Researcher: The target is a DUF4907 domain-containing protein from Filimonas.
Target sequence: MLLAVVSCKEQKKKESPDDLLPIELKLVQLGEGQWGYDIYVDHKMYIKQDRIPAVSGLHAFVSKEEAEKTGKLVVEKIKKGQVPALSKAEIQQLNITIK
Starting minibinder: NEFEKEVLERAKIAKRLSKMSPNEAAGFAAFIIANYYEGQGVEVKDEDEKAMKQSPEKAEKAVRKIVKKAGADEKEAMKVFDKAIKKIAQ

Here is the predicted structure of the unmutated complex.
Amino acid sequence: MLLAVVSCKEQKKKESPDDLLPIELKLVQLGEGQWGYDIYVDHKMYIKQDRIPAVSGLHAFVSKEEAEKTGKLVVEKIKKGQVPALSKAEIQQLNITIK
Amino acid sequence: NEFEKEVLERAKIAKRLSKMSPNEAAGFAAFIIANYYEGQGVEVKDEDEKAMKQSPEKAEKAVRKIVKKAGADEKEAMKVFDKAIKKIAQ
């Protein structure tokens, strides 16, 4: 329903000026079974994440879906004006596959 | 150079996204640099990521460790780190 989406946007208009900056999450295939994400703010590269953050070792995301749900959490932090870093606990809550 | 260009462009974005104290700016500048080197395959330890949020001094130490692990010029990287802090801070 388009009306419901508009209503949600109006509820956010009370927030900081950062609510108006375009934020784009782009999923990137790095290789077979290897995924990362790029986050653009105001059409400029802001975060390039080629590895699962906050885990030991150099592990790419094994699927587009796991990269996407991780990247979406980072985007939410950006919208809140927070440092876009994820803790080990946050990664664990997303049930990310570590190979 | 490409390192300085990318770090400072991301610092500009960070300034637009929020108003940060000098302490927060140091942590964010360290995060930007860590993210740059993670994209080049450098492992950033959990202890260093936590240190970035604790104090400007610990953020600086974390950056030095990451840059050294990357085999990069520590002197130049610390100059860029300081520039990034200034660009982020209000």

Modeller: Every structure and binding effect here is predicted, with no binder made or tested.

Researcher: The starting binder is our template. Its R10 touches target Y46, I13 touches target V41 and Y46, and G41 and E49 only graze the target. Does R10→L/I13→Q/G41→E/E49→G push predicted affinity up or down?

Modeller: Down, sharply. The mutant has no reliable pose, and no single replacement can be blamed.

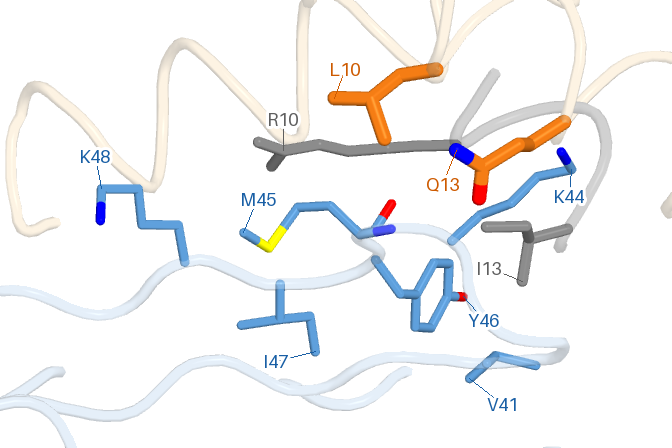
R10→L and I13→Q overlaid on the template's pose near target V41 and Y46, with old side chains gray, new ones orange and target residues blue. Here and below, any dashes link polar atoms that lie close in one sampled model; the text follows the consensus of the predictions, so the two can differ.

Researcher: Binder S18 meets target G81, while N35 and E43 hydrogen-bond to the target backbone at K48 and G57. Could I13→Q/S18→Y/N35→L/E43→S cost some grip?

Modeller: Yes, the predicted grip loosens greatly, again with no dependable pose. Both mutants put polar glutamine at a hydrophobic contact, but neither isolates it.

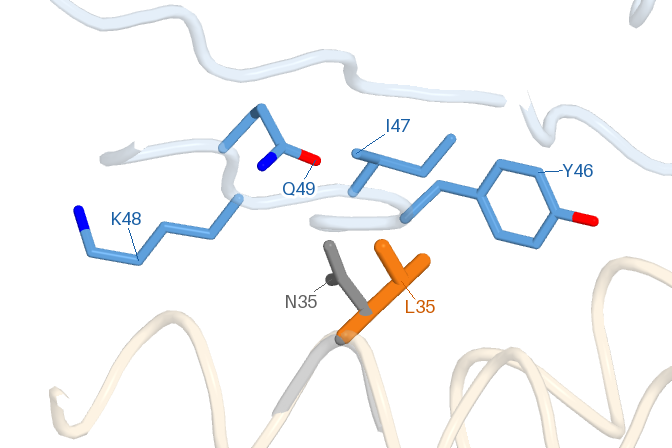
N35→L overlaid on the template's pose near target I47, K48 and Q49.

Researcher: Binder F28 rests on target Y46, V83 and P84, F31 on I47, P84 and A85, and E38 skims Q49 and R51. Is I13→Y/F28→W/F31→A/E38→F an upgrade?

Modeller: No, it's a large predicted downgrade, with a pose too uncertain to interpret.

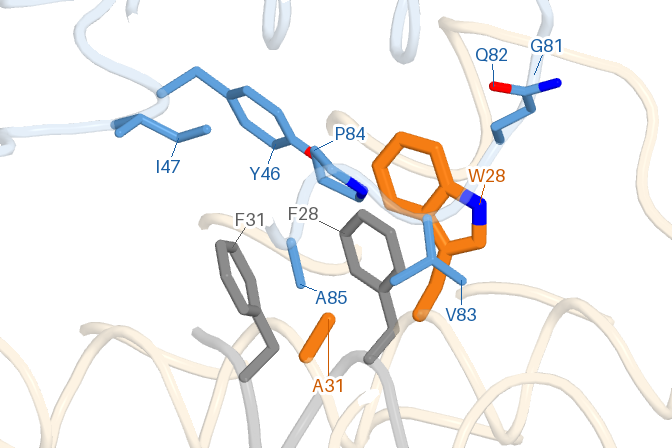
F28→W and F31→A near target Y46, I47, V83 and P84.

Researcher: Besides bonding to target G57, the binder's loop residue E43 touches L58. Assume E43→R alone. Is binding predicted to drop?

Modeller: Yes, it's predicted to drop. Arginine keeps L58 but loses the hydrogen bond. Binder F31 also leaves target P84 and A85, which may contribute.

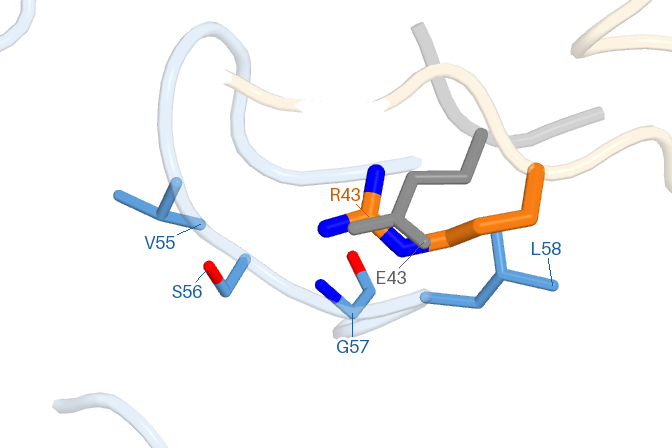
E43→R beside target G57 and L58.

Researcher: Back at the contact with target V41 and Y46, is I13→Y alone a weaker or stronger partner?

Modeller: Much weaker, by prediction. Tyrosine adds contact with target K44 and a hydrogen bond to D42, but binder R10 comes off target Y46. The ring may be too bulky here.

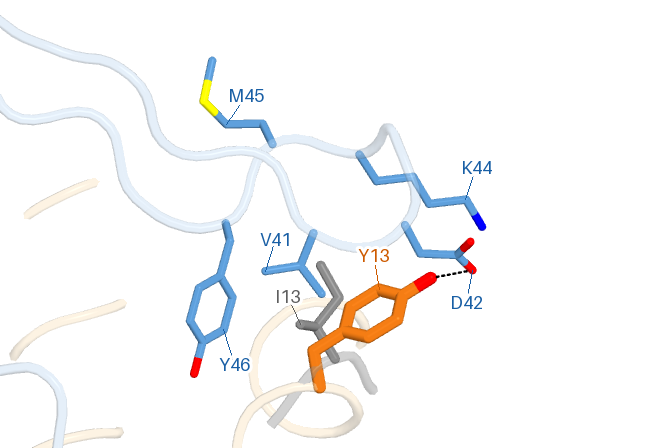
I13→Y among target V41, D42, K44 and Y46.

Researcher: At the same spot, does I13→V push affinity up or down?

Modeller: Up, the prediction says, so this becomes the template. Valine keeps target V41 and Y46 and adds K44, while binder A14 reaches Y46. A compact side chain perhaps lets the first helix settle closer.

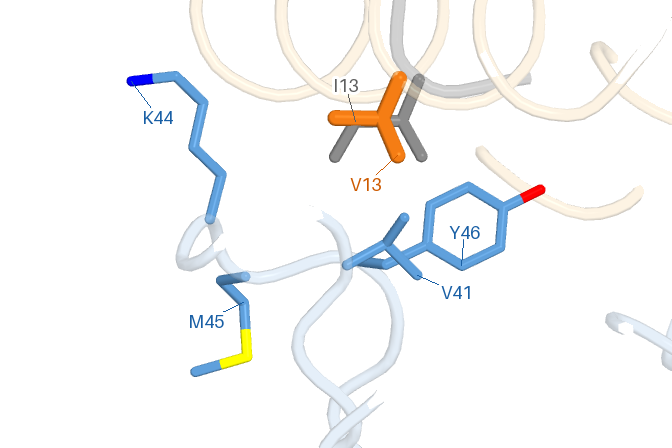
I13→V beside target V41, K44 and Y46.

Researcher: Binder G39, in the second helix, hardly reaches target D50. Could G39→N cost some grip?

Modeller: No, the predicted grip tightens, and the replacement carries forward. Asparagine hydrogen-bonds to the target backbone at K48 and D50. Its amide probably satisfies polar groups that glycine, lacking a side chain, cannot reach.

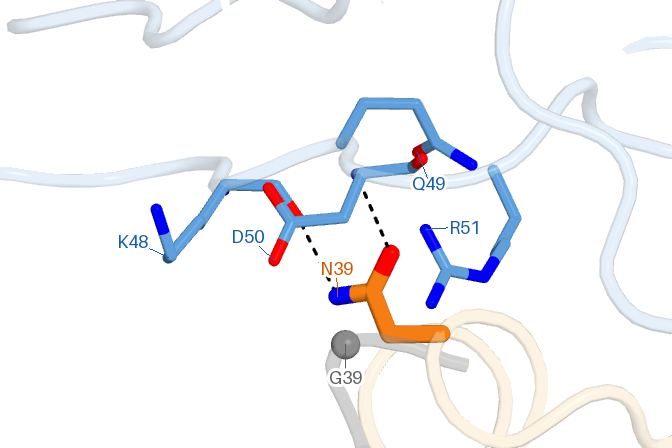
G39→N beside target K48 and D50.

Researcher: In this template, binder E43 lies against target S56. Is E43→V an upgrade?

Modeller: No, it's a predicted downgrade. Valine touches target G57 instead. A purely nonpolar side chain may suit this loop's exposed backbone poorly.

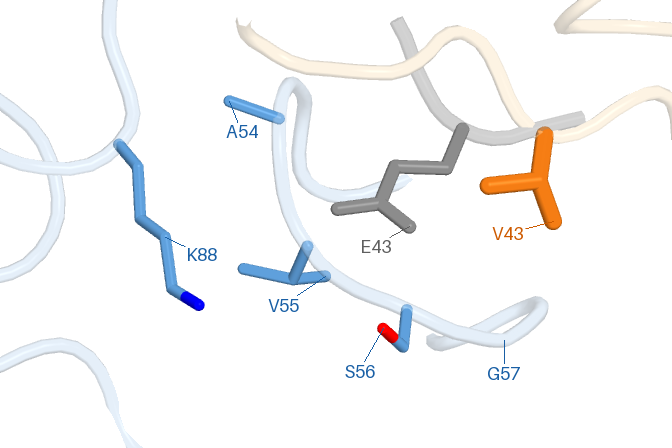
E43→V beside target S56 and G57.

Researcher: Binder R16 touches target L21 and forms a salt bridge with D42. Assume R16→E. Is binding predicted to drop?

Modeller: Yes, steeply. Glutamate pairs with target K44 but sits near the negative D42, and the pose shifts. Repulsion in place of attraction is the likely cause.

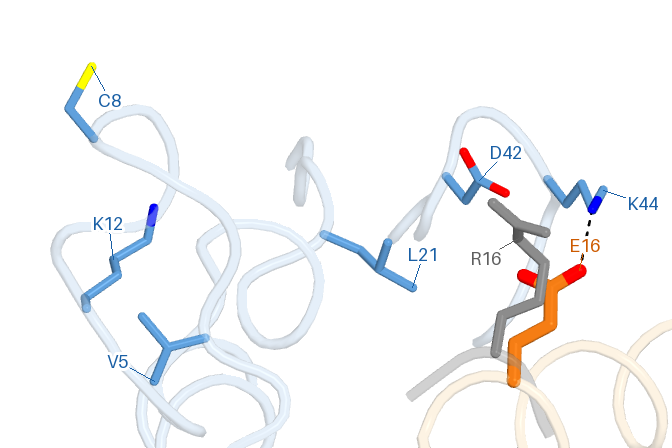
R16→E near target L21, D42 and K44.

Researcher: Binder V13 touches target V41, K44 and Y46, F28 now touches Q82, V83 and P84, and E49 touches A85. Binder D82 has no lasting contact. Is V13→I/F28→Q/E49→Q/D82→E a weaker or stronger partner?

Modeller: Stronger, it appears from the prediction, and the template takes all four. I13 returns to target V41 and Y46, Q28 hydrogen-bonds to Y46, Q49 meets A54, and E82 stays clear. Binder D46 also gains a backbone hydrogen bond with target A54. The new bonds may help, but the credit can't be divided.

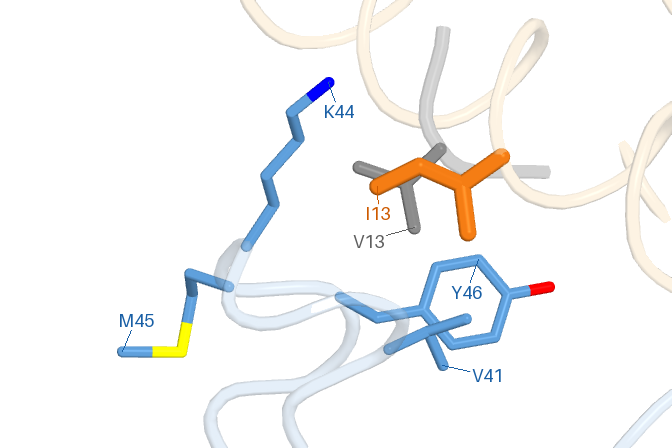
V13→I beside target V41, K44 and Y46.

Researcher: Binder L17 nestles among target L21, V41, Y46 and I78. Does L17→F push affinity up or down?

Modeller: Neither direction, the prediction suggests, so leucine stays. Phenylalanine keeps only Y46 and I78, but binder Q28 gains target V83 and I32 gains Y46, possibly compensating.

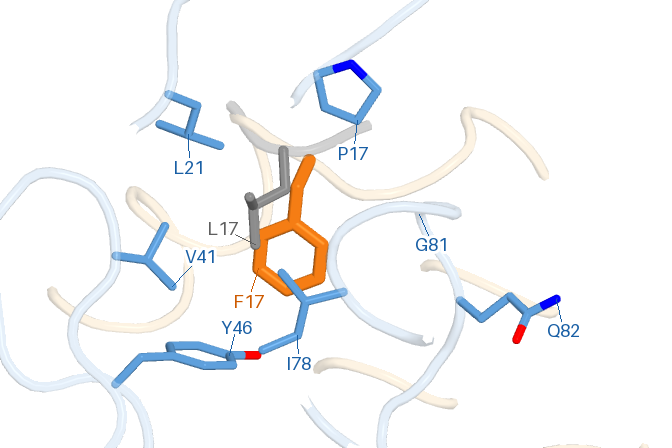
L17→F among target L21, V41, Y46 and I78.

Researcher: Binder E43 is again hydrogen-bonded to the backbone of target G57. Could E43→T cost some grip?

Modeller: No, the predicted grip stays about as before, and so does the template. Threonine only brushes target V55, G57 and L58, so that bond seems dispensable. The contacts don't explain why it fares better than arginine or valine did in earlier templates.

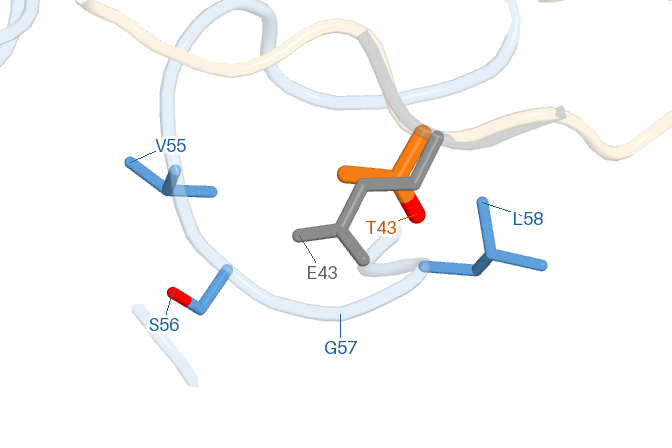
E43→T near target V55, G57 and L58.

Researcher: Binder A14 sits against target Y46. Is A14→V an upgrade?

Modeller: No, it's a predicted sideways move, and isn't kept. Valine holds Y46, but binder L17 loses it and Q28 moves its hydrogen bond to the backbone of target Q82. The extra bulk seems just to redistribute contacts.

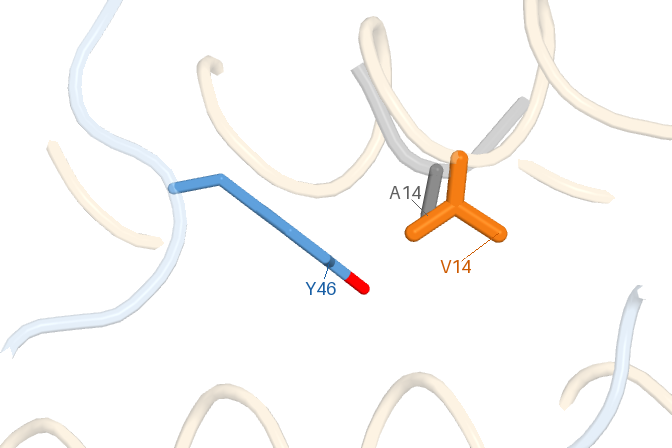
A14→V beside target Y46.

Researcher: Binder R10 leans on target Y46 and hydrogen-bonds to its backbone. Assume R10→S. Is binding predicted to drop?

Modeller: No, it's predicted to stay level, leaving the template unchanged. Serine still touches Y46, so arginine's charge and hydrogen bond apparently add little.

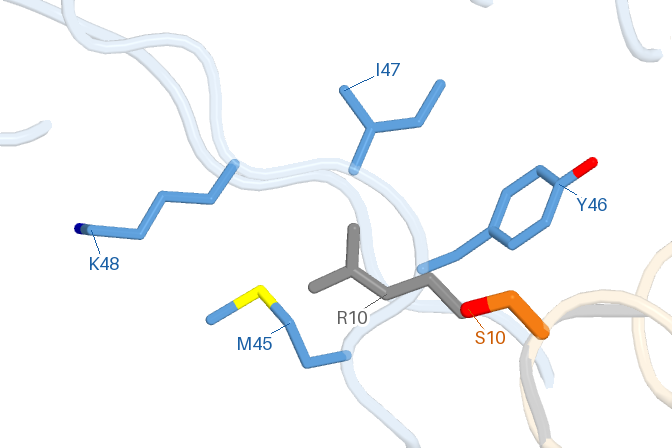
R10→S beside target Y46.

Researcher: Binder R16 still touches target L21 and pairs with D42, though near the positive K44. Is R16→F a weaker or stronger partner?

Modeller: Weaker, as modelled. Phenylalanine merely grazes target P17 and L21. Like glutamate, it gives up the D42 salt bridge, suggesting that pairing matters.

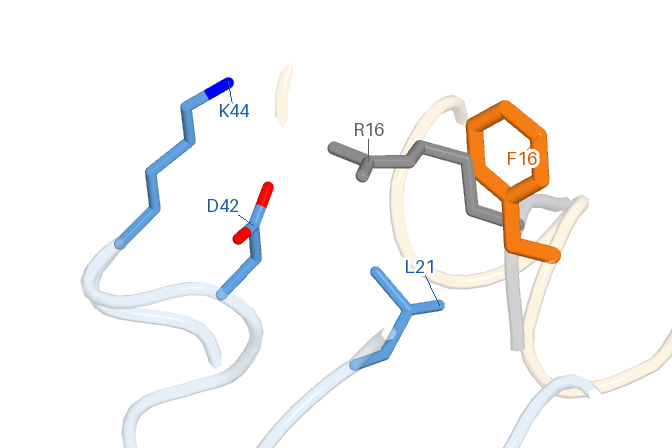
R16→F near target L21, D42 and K44.

Researcher: The binder's loop residue M20 scarcely meets target G81 and Q82. Does M20→Y push affinity up or down?

Modeller: Neither direction, by prediction, so methionine remains. Tyrosine settles on G81, but that contact is probably too peripheral to count.

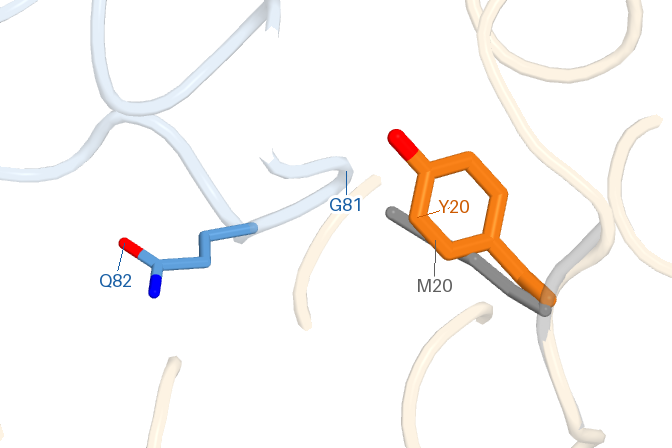
M20→Y beside target G81 and Q82.

Researcher: Binder F31 covers target I47, P84 and A85. Could F31→M cost some grip?

Modeller: Yes, the predicted grip loosens greatly. Methionine keeps I47 and P84 but loses A85. A broad, rigid ring probably fills this hydrophobic patch better than a flexible chain.

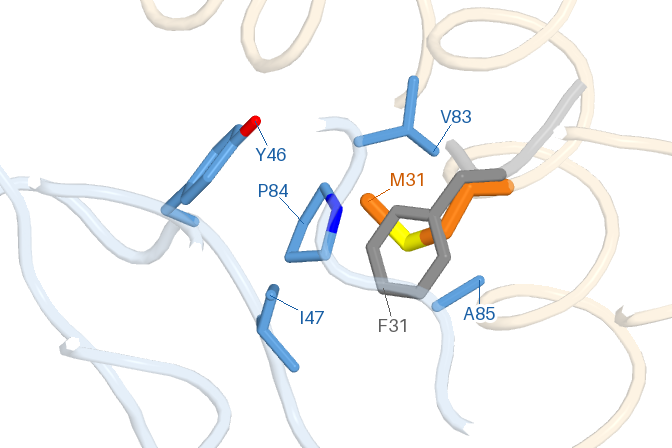
F31→M among target I47, P84 and A85.

Researcher: Binder R10 and N39 bond to the target backbone at Y46 and K48, L17 sits in its hydrophobic cluster, and K5 has no stable contact. Is K5→E/R10→Q/L17→Y/N39→Q an upgrade?

Modeller: No, it's a large predicted downgrade. Q10 bonds to the backbone of target M45. Y17 bonds to that of L21 and reaches I23 and K79, but leaves Y46. Q39 loses its hydrogen bond, E5 stays clear, and binder R16 loses target D42. Those losses may outweigh the gains, though no replacement is isolated.

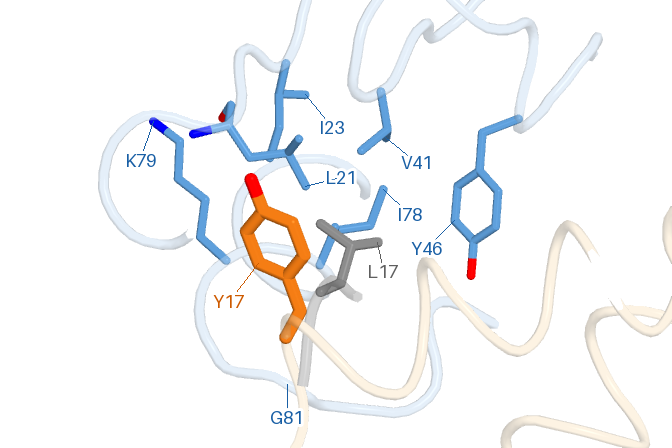
L17→Y among target L21, I23, Y46, I78 and K79.

Researcher: Binder K53 touches target V83, bonds to the A85 backbone and pairs with E90, close to the positive K77. Assume K53→L. Is binding predicted to drop?

Modeller: No, it's predicted to stay level, and lysine is retained. Leucine keeps only V83. Relief from K77 repulsion may offset the lost polar bonds.

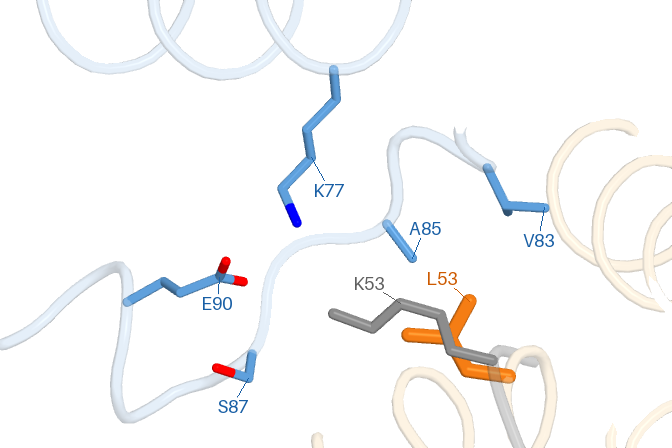
K53→L near target K77, V83, A85 and E90.

Researcher: Which design comes out best overall?

Modeller: The template carrying F28→Q/G39→N/E49→Q/D82→E, with isoleucine restored at 13. It is predicted to bind far better than the start, with a confidently modelled interface.
Final sequence: NEFEKEVLERAKIAKRLSKMSPNEAAGQAAFIIANYYENQGVEVKDEDQKAMKQSPEKAEKAVRKIVKKAGADEKEAMKVFEKAIKKIAQ

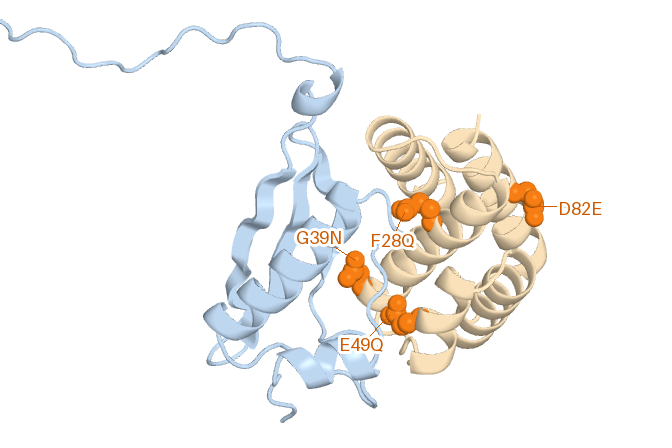
The final complex, with the target pale blue, the binder pale orange and side chains differing from the start as orange spheres.

Researcher: What does this target want from a binder?

Modeller: The predictions favor hydrophobic cover around target V41 and Y46, from valine or isoleucine at binder position 13 and leucine or phenylalanine at 17. They favor phenylalanine at 31 over target I47, P84 and A85, arginine at 16 facing target D42, and asparagine at 39 bonding to the target's K48 backbone. Glutamines at 28 and 49 fit, though their individual worth is unknown.

Binder positions 10, 14, 20 and 53 tolerate the single replacements tried, and 43 accepts glutamate or threonine. The predictions argue against tyrosine at 13, glutamate or phenylalanine at 16, methionine at 31, and arginine or valine at 43.